# Reading a minibinder's interface with a thioredoxin family protein

The target is a thioredoxin family protein from Flavobacteriaceae, or possibly one domain of it.

Target sequence: MKISLYLLAFAFLASCGNSNKSTNTAATTTTNTTSSSTSSSSEMAVETKTKSNMQQGMLVGEFDKADLEQEAFSKWFNEGYDEFNPSAEAMATIKKNISDYEIIAFMGTWCPDSRRETPKVFKILDEAGYDMSNLTFYGVNRQKTTTDNIEKEFDLNRVPTVIFLKDGKEANRFVEYPRESIEEDFAKIVSGEEYKNSYAD

The binder is a helical miniprotein of 86 residues.

Starting sequence: MARYLRYWLRARRLERRLRRGDDEAPIRAEMAELVAELEEAMAKPPKSEREGRPRRRAARAAARLLRHFYPDDPAYERLKEEGGLQ

Predicted structure:
């Protein structure tokens, strides 16, 4: 009994990367009802992202950078974004190569590792001049799932995970935390250099 | 299944470009190519659920694009049904 409670506490305090001890009954009901918005621009044919991607105070489903500007997320997002200064050498390599890639990424807004790395991902892509229409970013629930089960196609075990695709085929992925720095890891991936993420072996 | 993943990624990119207000003429042209290629690929039934899932995602995204540009096109109804779009 005491051990069970301790394990539940570990699951909630543990790194977002613990794929073997997912506690499915985190019955935290946070009623953050985000009102649907109907844009006066012709977004009616395109599904409104804010309504469909907020569940129990978490982003679950596809999102874009603007969704992290919401009050619930903007403090850690803006602080992380503004404080991050990627190395100029890594950025030069990223700028040269990253346009060859589509990116599929997963994060949990509840996850400290995701809160740490996600702002850096956006800053790297912004500074590289990456065409953000080639980025697909998913928020996941505490079980690391999405409504449409896209994570199953990519064998998602940990968040954040940033997957780099070339011609529809996975070239490599960044998982949870860097080997070097996130920008040096990204530079190795997009240049085609040998790269093993922090969990590869 | 790499083919249907690429169709889905193309469709999602076009949707994101629409949302950000890019010029619609090139988006419409690329959508027409995507729809033609996707429907040709769909002429054969999926071999398994591993192919069926990304195929349905691609069809659903392509249907949303058709709904925006050509809601009366018969391809819209076919892709809507395939993808399970509401």

The site on the target combines nonpolar and aromatic side chains (I104, Y138, I150, F154) with acidic ones (E62, D131, D148, E153) and a polar stretch around S133. The binder meets it with helices 1 and 3. All structures and changes in binding described here are computed, and none has been checked by experiment.

Each candidate makes one or two swaps in the working design, meaning the best design so far, and is compared with it. Swaps always name binder residues.

## Helix 1 and its neighbours

What happens when R12Y replaces a charge on helix 1 with an aromatic ring?

Prediction: The score is about level, and the starting design stays. Binder R12 forms a salt bridge, a pairing of opposite charges, with target E62. With tyrosine the binder sits differently, and the ring rests against target E153 and F154. The new packing may offset the lost bridge.

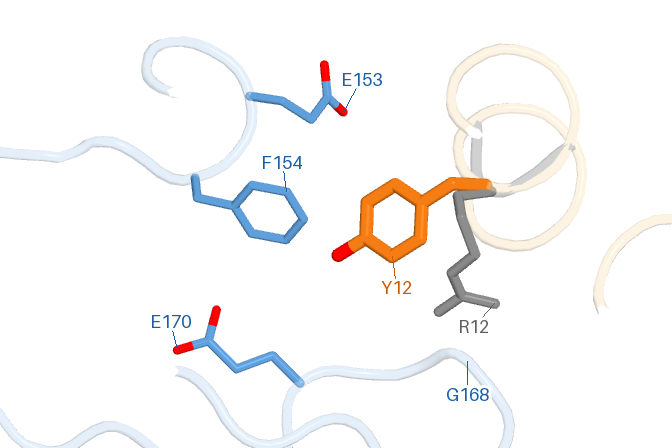
R12Y near target E153, F154, G168 and E170, with the old binder laid onto the new pose (old side chain gray, new one orange, target residues blue). The close-ups each come from a single predicted structure, whose polar contacts are dashed; the description keeps to bonds found in a majority of the models.

Does A32R, on helix 2, make a difference?

Prediction: This candidate is superior by the score and becomes the working design. Neither alanine nor arginine keeps a contact with the target here. Elsewhere, binder R19 no longer sits close to the like charge of target K49. Less repulsion could help, although the link to the swap is indirect.

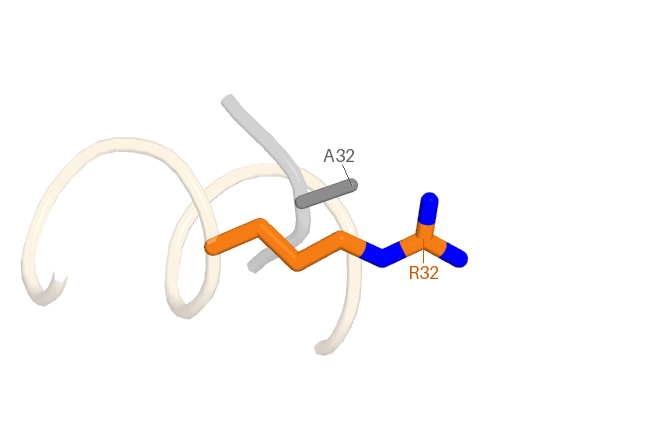
A32R, with no target residue near enough to draw.

How does helix 1 respond to L9F together with E15K?

Prediction: Modelled affinity hardly moves, and neither swap is kept. Binder L9 lies against target I104, while the larger phenylalanine also reaches E102, F154 and L165. Position 15 gives up a faint touch on target V46. The binder also loses R6's packing on target G168 and the salt bridges from R13 to target E102 and from R57 to target D148, so gains and losses may cancel.

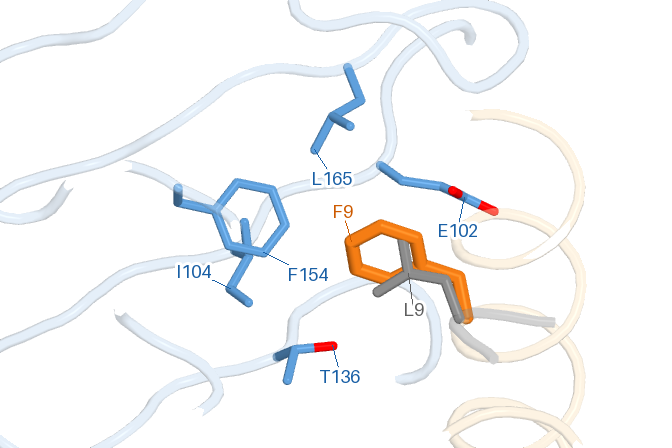
L9F among target E102, I104, T136, F154 and L165.

What does R12H do?

Prediction: Computed affinity falls steeply, and the swap is dropped. The binder can no longer be placed reliably, so its new contacts are unknown. Histidine is shorter than arginine and mostly uncharged. It probably cannot keep the bridge to target E62, and apparently finds no alternative like the tyrosine's.

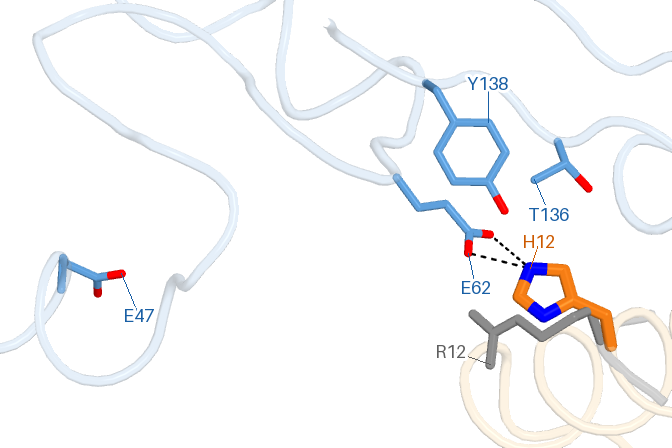
R12H with target E47, E62, T136 and Y138.

What follows from the adjacent swaps R12I and R13G?

Prediction: The pair is far inferior by the score and is set aside. In the working design, R12 pairs with target E62, while R13 pairs with target E102 and leans on S133. The candidate has no dependable placement. It removes both charges, and glycine tends to loosen a helix, but the effects cannot be separated.

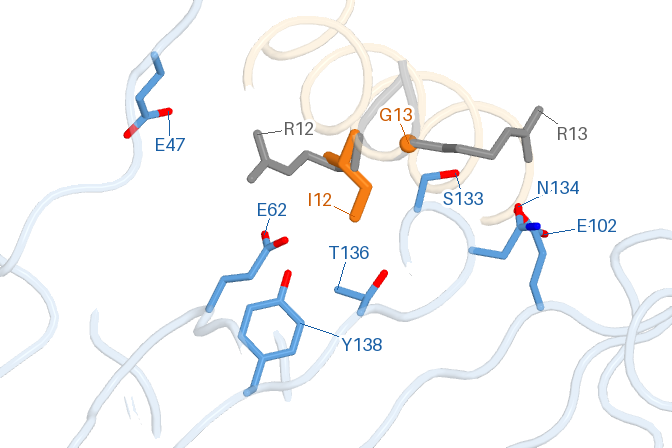
R12I and R13G laid onto the earlier design's pose, near target E62, E102, S133 and T136.

How do R16Y on helix 1 and R64K on helix 3 fare together?

Prediction: There is a large fall in predicted affinity, so both arginines stay. Binder R16 forms a salt bridge with target E62 and hydrogen bonds with target T136 and the backbone of S133 and L135. Binder R64 has no lasting partner. The candidate's position on the target is uncertain. R16Y is the likelier cause, since tyrosine lacks arginine's charge and its several hydrogen bond donors, but it is not tested alone.

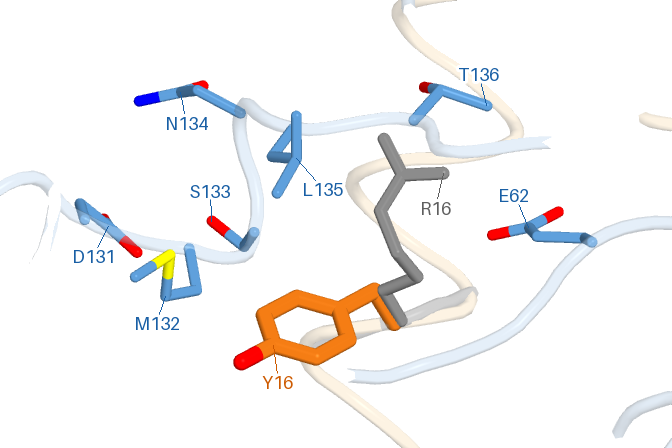
R16Y laid onto the earlier design's pose, near target E62, S133, L135 and T136.

## Helix 3 and the rim of the site

What comes of combining E15G on helix 1 with P54M on helix 3?

Prediction: Modelled affinity rises, and both swaps join the working design. Position 15 loses its slight contact with target V46, while methionine settles against target E153, which proline only grazes. Binder R19 gains a salt bridge to target E62, and binder R50 engages both the charge and the backbone of target E153. Removing the glutamate may free R19, a helical turn away, and removing proline may steady helix 3. Either could account for the gain.

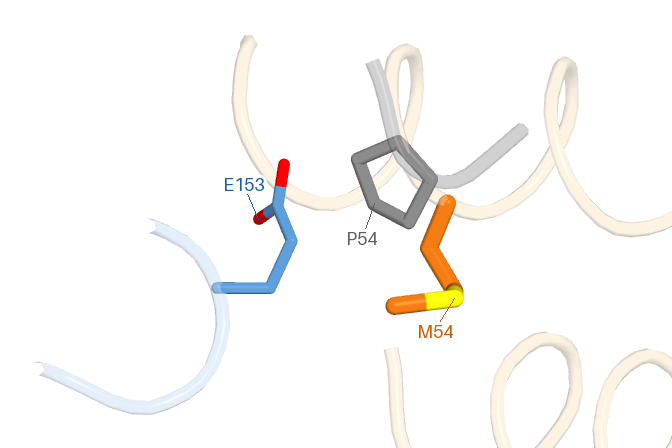
P54M beside target E153.

What if R57D reverses a charge on helix 3?

Prediction: The candidate is inferior by the score and is not kept. Binder R57 forms salt bridges with target D148 and E153, hydrogen bonds to the backbone of D148 and N149, and lies along I150 and E153. Aspartate only brushes target D148, and the binder shifts, with R50 losing its bridge to target D155. A short acid probably suits this patch poorly, offering little packing and facing like charges.

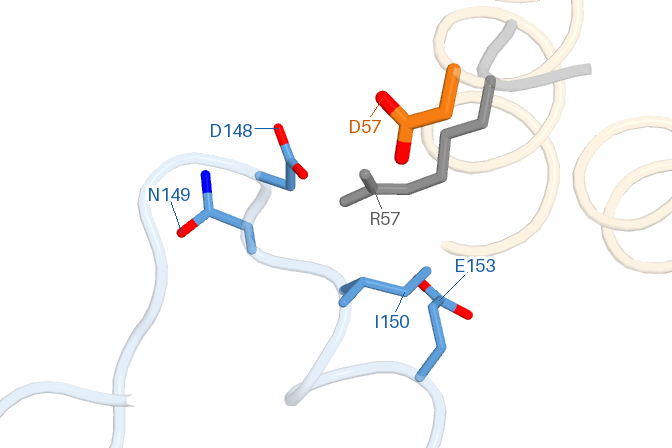
R57D with target D148, N149, I150 and E153.

Does shortening an acid on helix 2, through E37D, matter?

Prediction: The score is essentially unchanged, and glutamate stays. Neither side chain holds a contact with the target, and the charge is the same.

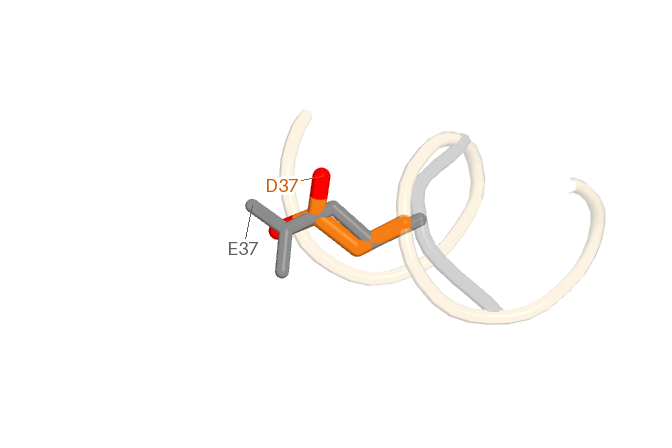
E37D, with the old binder laid onto the new pose and no target residue near enough to draw.

What does A2S do at the start of helix 1?

Prediction: Expected affinity holds steady, and the working design keeps alanine. It only skims target G168, and serine has no stable contact. Binder R50 adds some packing against target E153, without evident benefit.

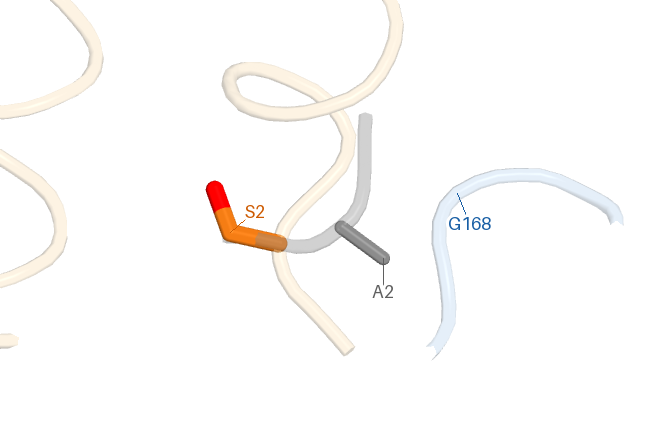
A2S near target G168.

How does R64H on helix 3 compare?

Prediction: The two designs are roughly tied, so the swap is left out. Histidine rests against target E43, outside the main site, whereas arginine has no regular partner. An added contact need not improve a design.

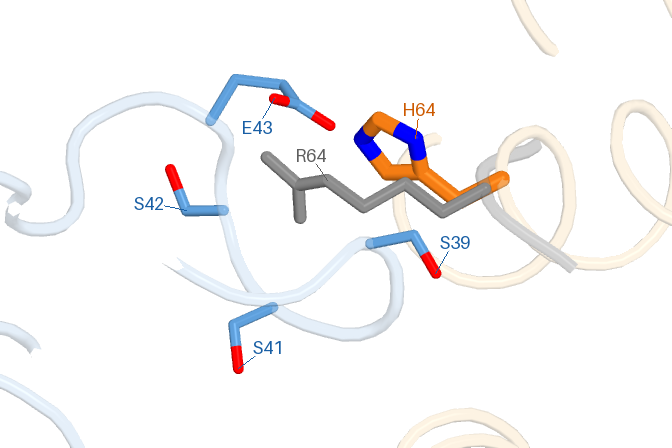
R64H with target S39, S41, S42 and E43.

## Across the binder's helices

What happens when R17L and R57F make two charged positions nonpolar?

Prediction: The pair is superior by the score and is carried forward. Leucine lies against target S133, as the arginine does. Phenylalanine gives up position 57's salt bridges and hydrogen bonds but covers target D148, I150 and E153. Meanwhile, binder L9 reaches target L165, and binder R13 gains a salt bridge to target D131 and a hydrogen bond to S133. A broad ring may stand in for arginine's long chain, though neither swap can be credited alone.

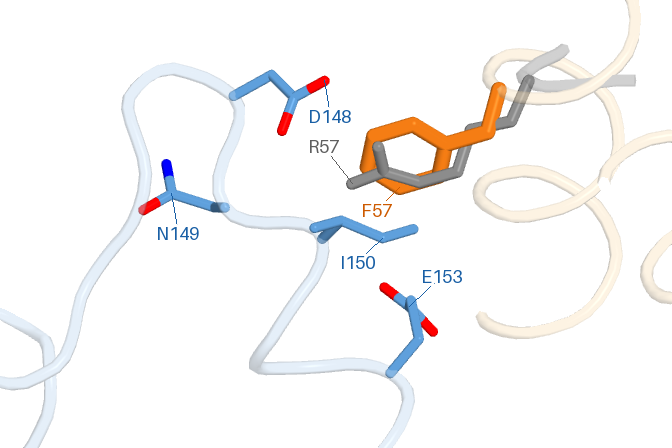
R57F with target D148, N149, I150 and E153.

What if F57R restores the arginine while L5V shortens a side chain on helix 1?

Prediction: Computed affinity is much the same, and the working design stands. Arginine recovers its bridges to target D148 and E153, while binder R60 loses its own to D148. Position 5 moves from target F154 to G168, and binder L9 leaves target L165. Both residues seem workable at position 57, although opposing effects of the two swaps could be hidden.

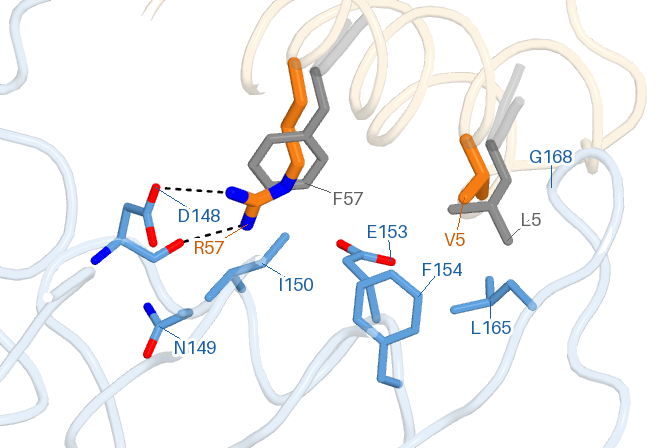
F57R and L5V with target D148, I150, E153, F154 and G168.

How do L5E and R13M affect helix 1?

Prediction: Expected affinity falls, and neither is adopted. Glutamate sits against target G168 instead of F154. Methionine still touches target S133 but lacks R13's bridge to target D131 and its hydrogen bonds to S133 and N134. Binder L9 again leaves target L165. The valine candidate tolerates similar packing changes, which points toward the new charge at position 5 or the lost polar contacts at 13.

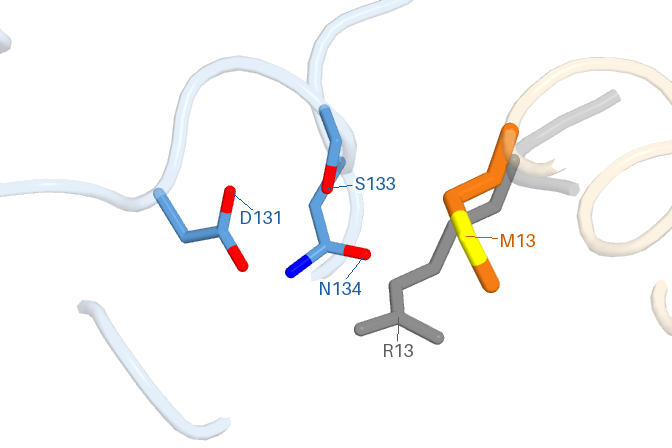
R13M beside target D131, S133 and N134.

What about L5S and R13L at the same positions?

Prediction: By the score this candidate is far inferior, and it is discarded. Serine leaves target F154 and scarcely reaches G168, while leucine retains only the packing on target S133. Binder L9 loses target L165, and binder R16 loses its hydrogen bond to target L135's backbone and its packing on T136. That disturbance of R16 may explain the larger fall.

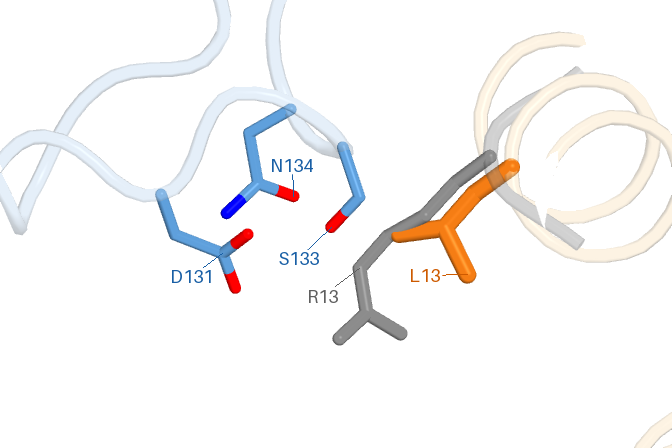
R13L beside target D131, S133 and N134.

What results from R20F on helix 1 with R60A on helix 3?

Prediction: The score shows no clear change, so both arginines remain. Phenylalanine rests on target S133, where R20 has only marginal contact with it and with target D131. Alanine forfeits R60's bridge to target D148, and binder R6 loses its packing on target D167. These contacts may be minor, or the changes may balance.

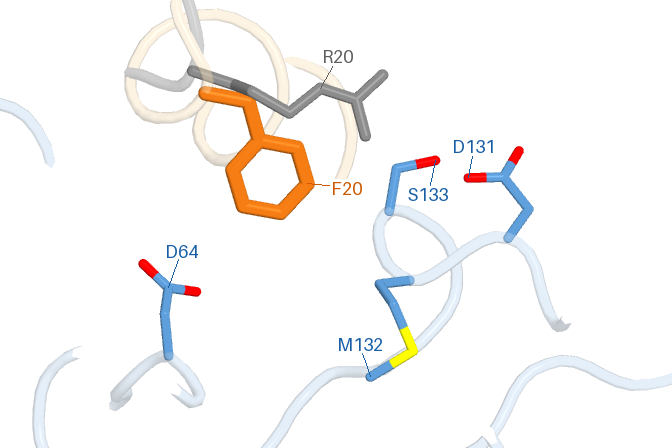
R20F with target D64, D131, M132 and S133.

Does E37D behave differently in the present working design?

Prediction: Modelled affinity is again about equal, and the swap is not retained. With either acid, this helix 2 position has no persistent contact with the target.

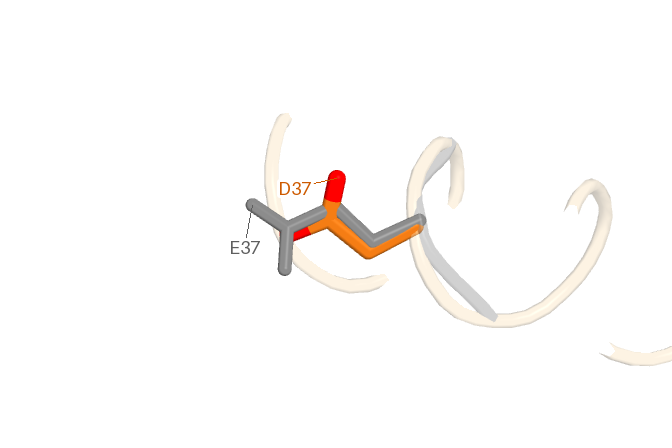
E37D, with the old binder laid onto the new pose and no target residue within drawing range.

## The whole interface

The best design carries E15G, R17L, A32R, P54M and R57F. It is far superior to the start by the score, and its interface is predicted with confidence.

Final sequence: MARYLRYWLRARRLGRLLRRGDDEAPIRAEMRELVAELEEAMAKPPKSEREGRMRRFAARAAARLLRHFYPDDPAYERLKEEGGLQ

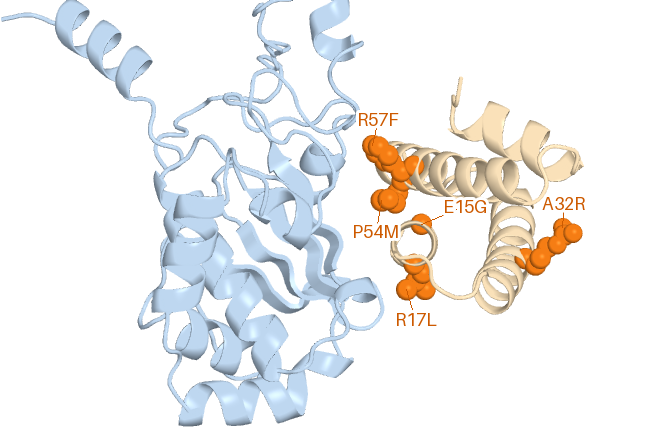
The final complex, with the target pale blue, the binder pale orange and side chains that differ from the start as orange spheres.

The predictions favor arginines at binder positions 12, 13 and 16, where long, positive side chains reach target E62, D131 and the stretch from S133 to T136. Binder R19 adds another bridge to E62. The evidence for 13 and 16 comes from paired swaps, and tyrosine is tolerated at 12 in a different pose. Earlier on the same helix, binder L5, W8 and L9 supply nonpolar packing against target I104, Y138, I150, F154 and L165.

On helix 3, the favored design faces target E153 and D148 with arginines at 50, 53 and 60, though 60 appears replaceable. Position 57 suits a large side chain, either phenylalanine or arginine. Glycine at 15 and methionine at 54 are favored as a pair, as are leucine at 17 and phenylalanine at 57, while arginine at 32 helps without a steady target contact.

The predictions argue against aspartate at 57, histidine at 12, and combinations that remove R13 or R16, including those that also make position 5 polar.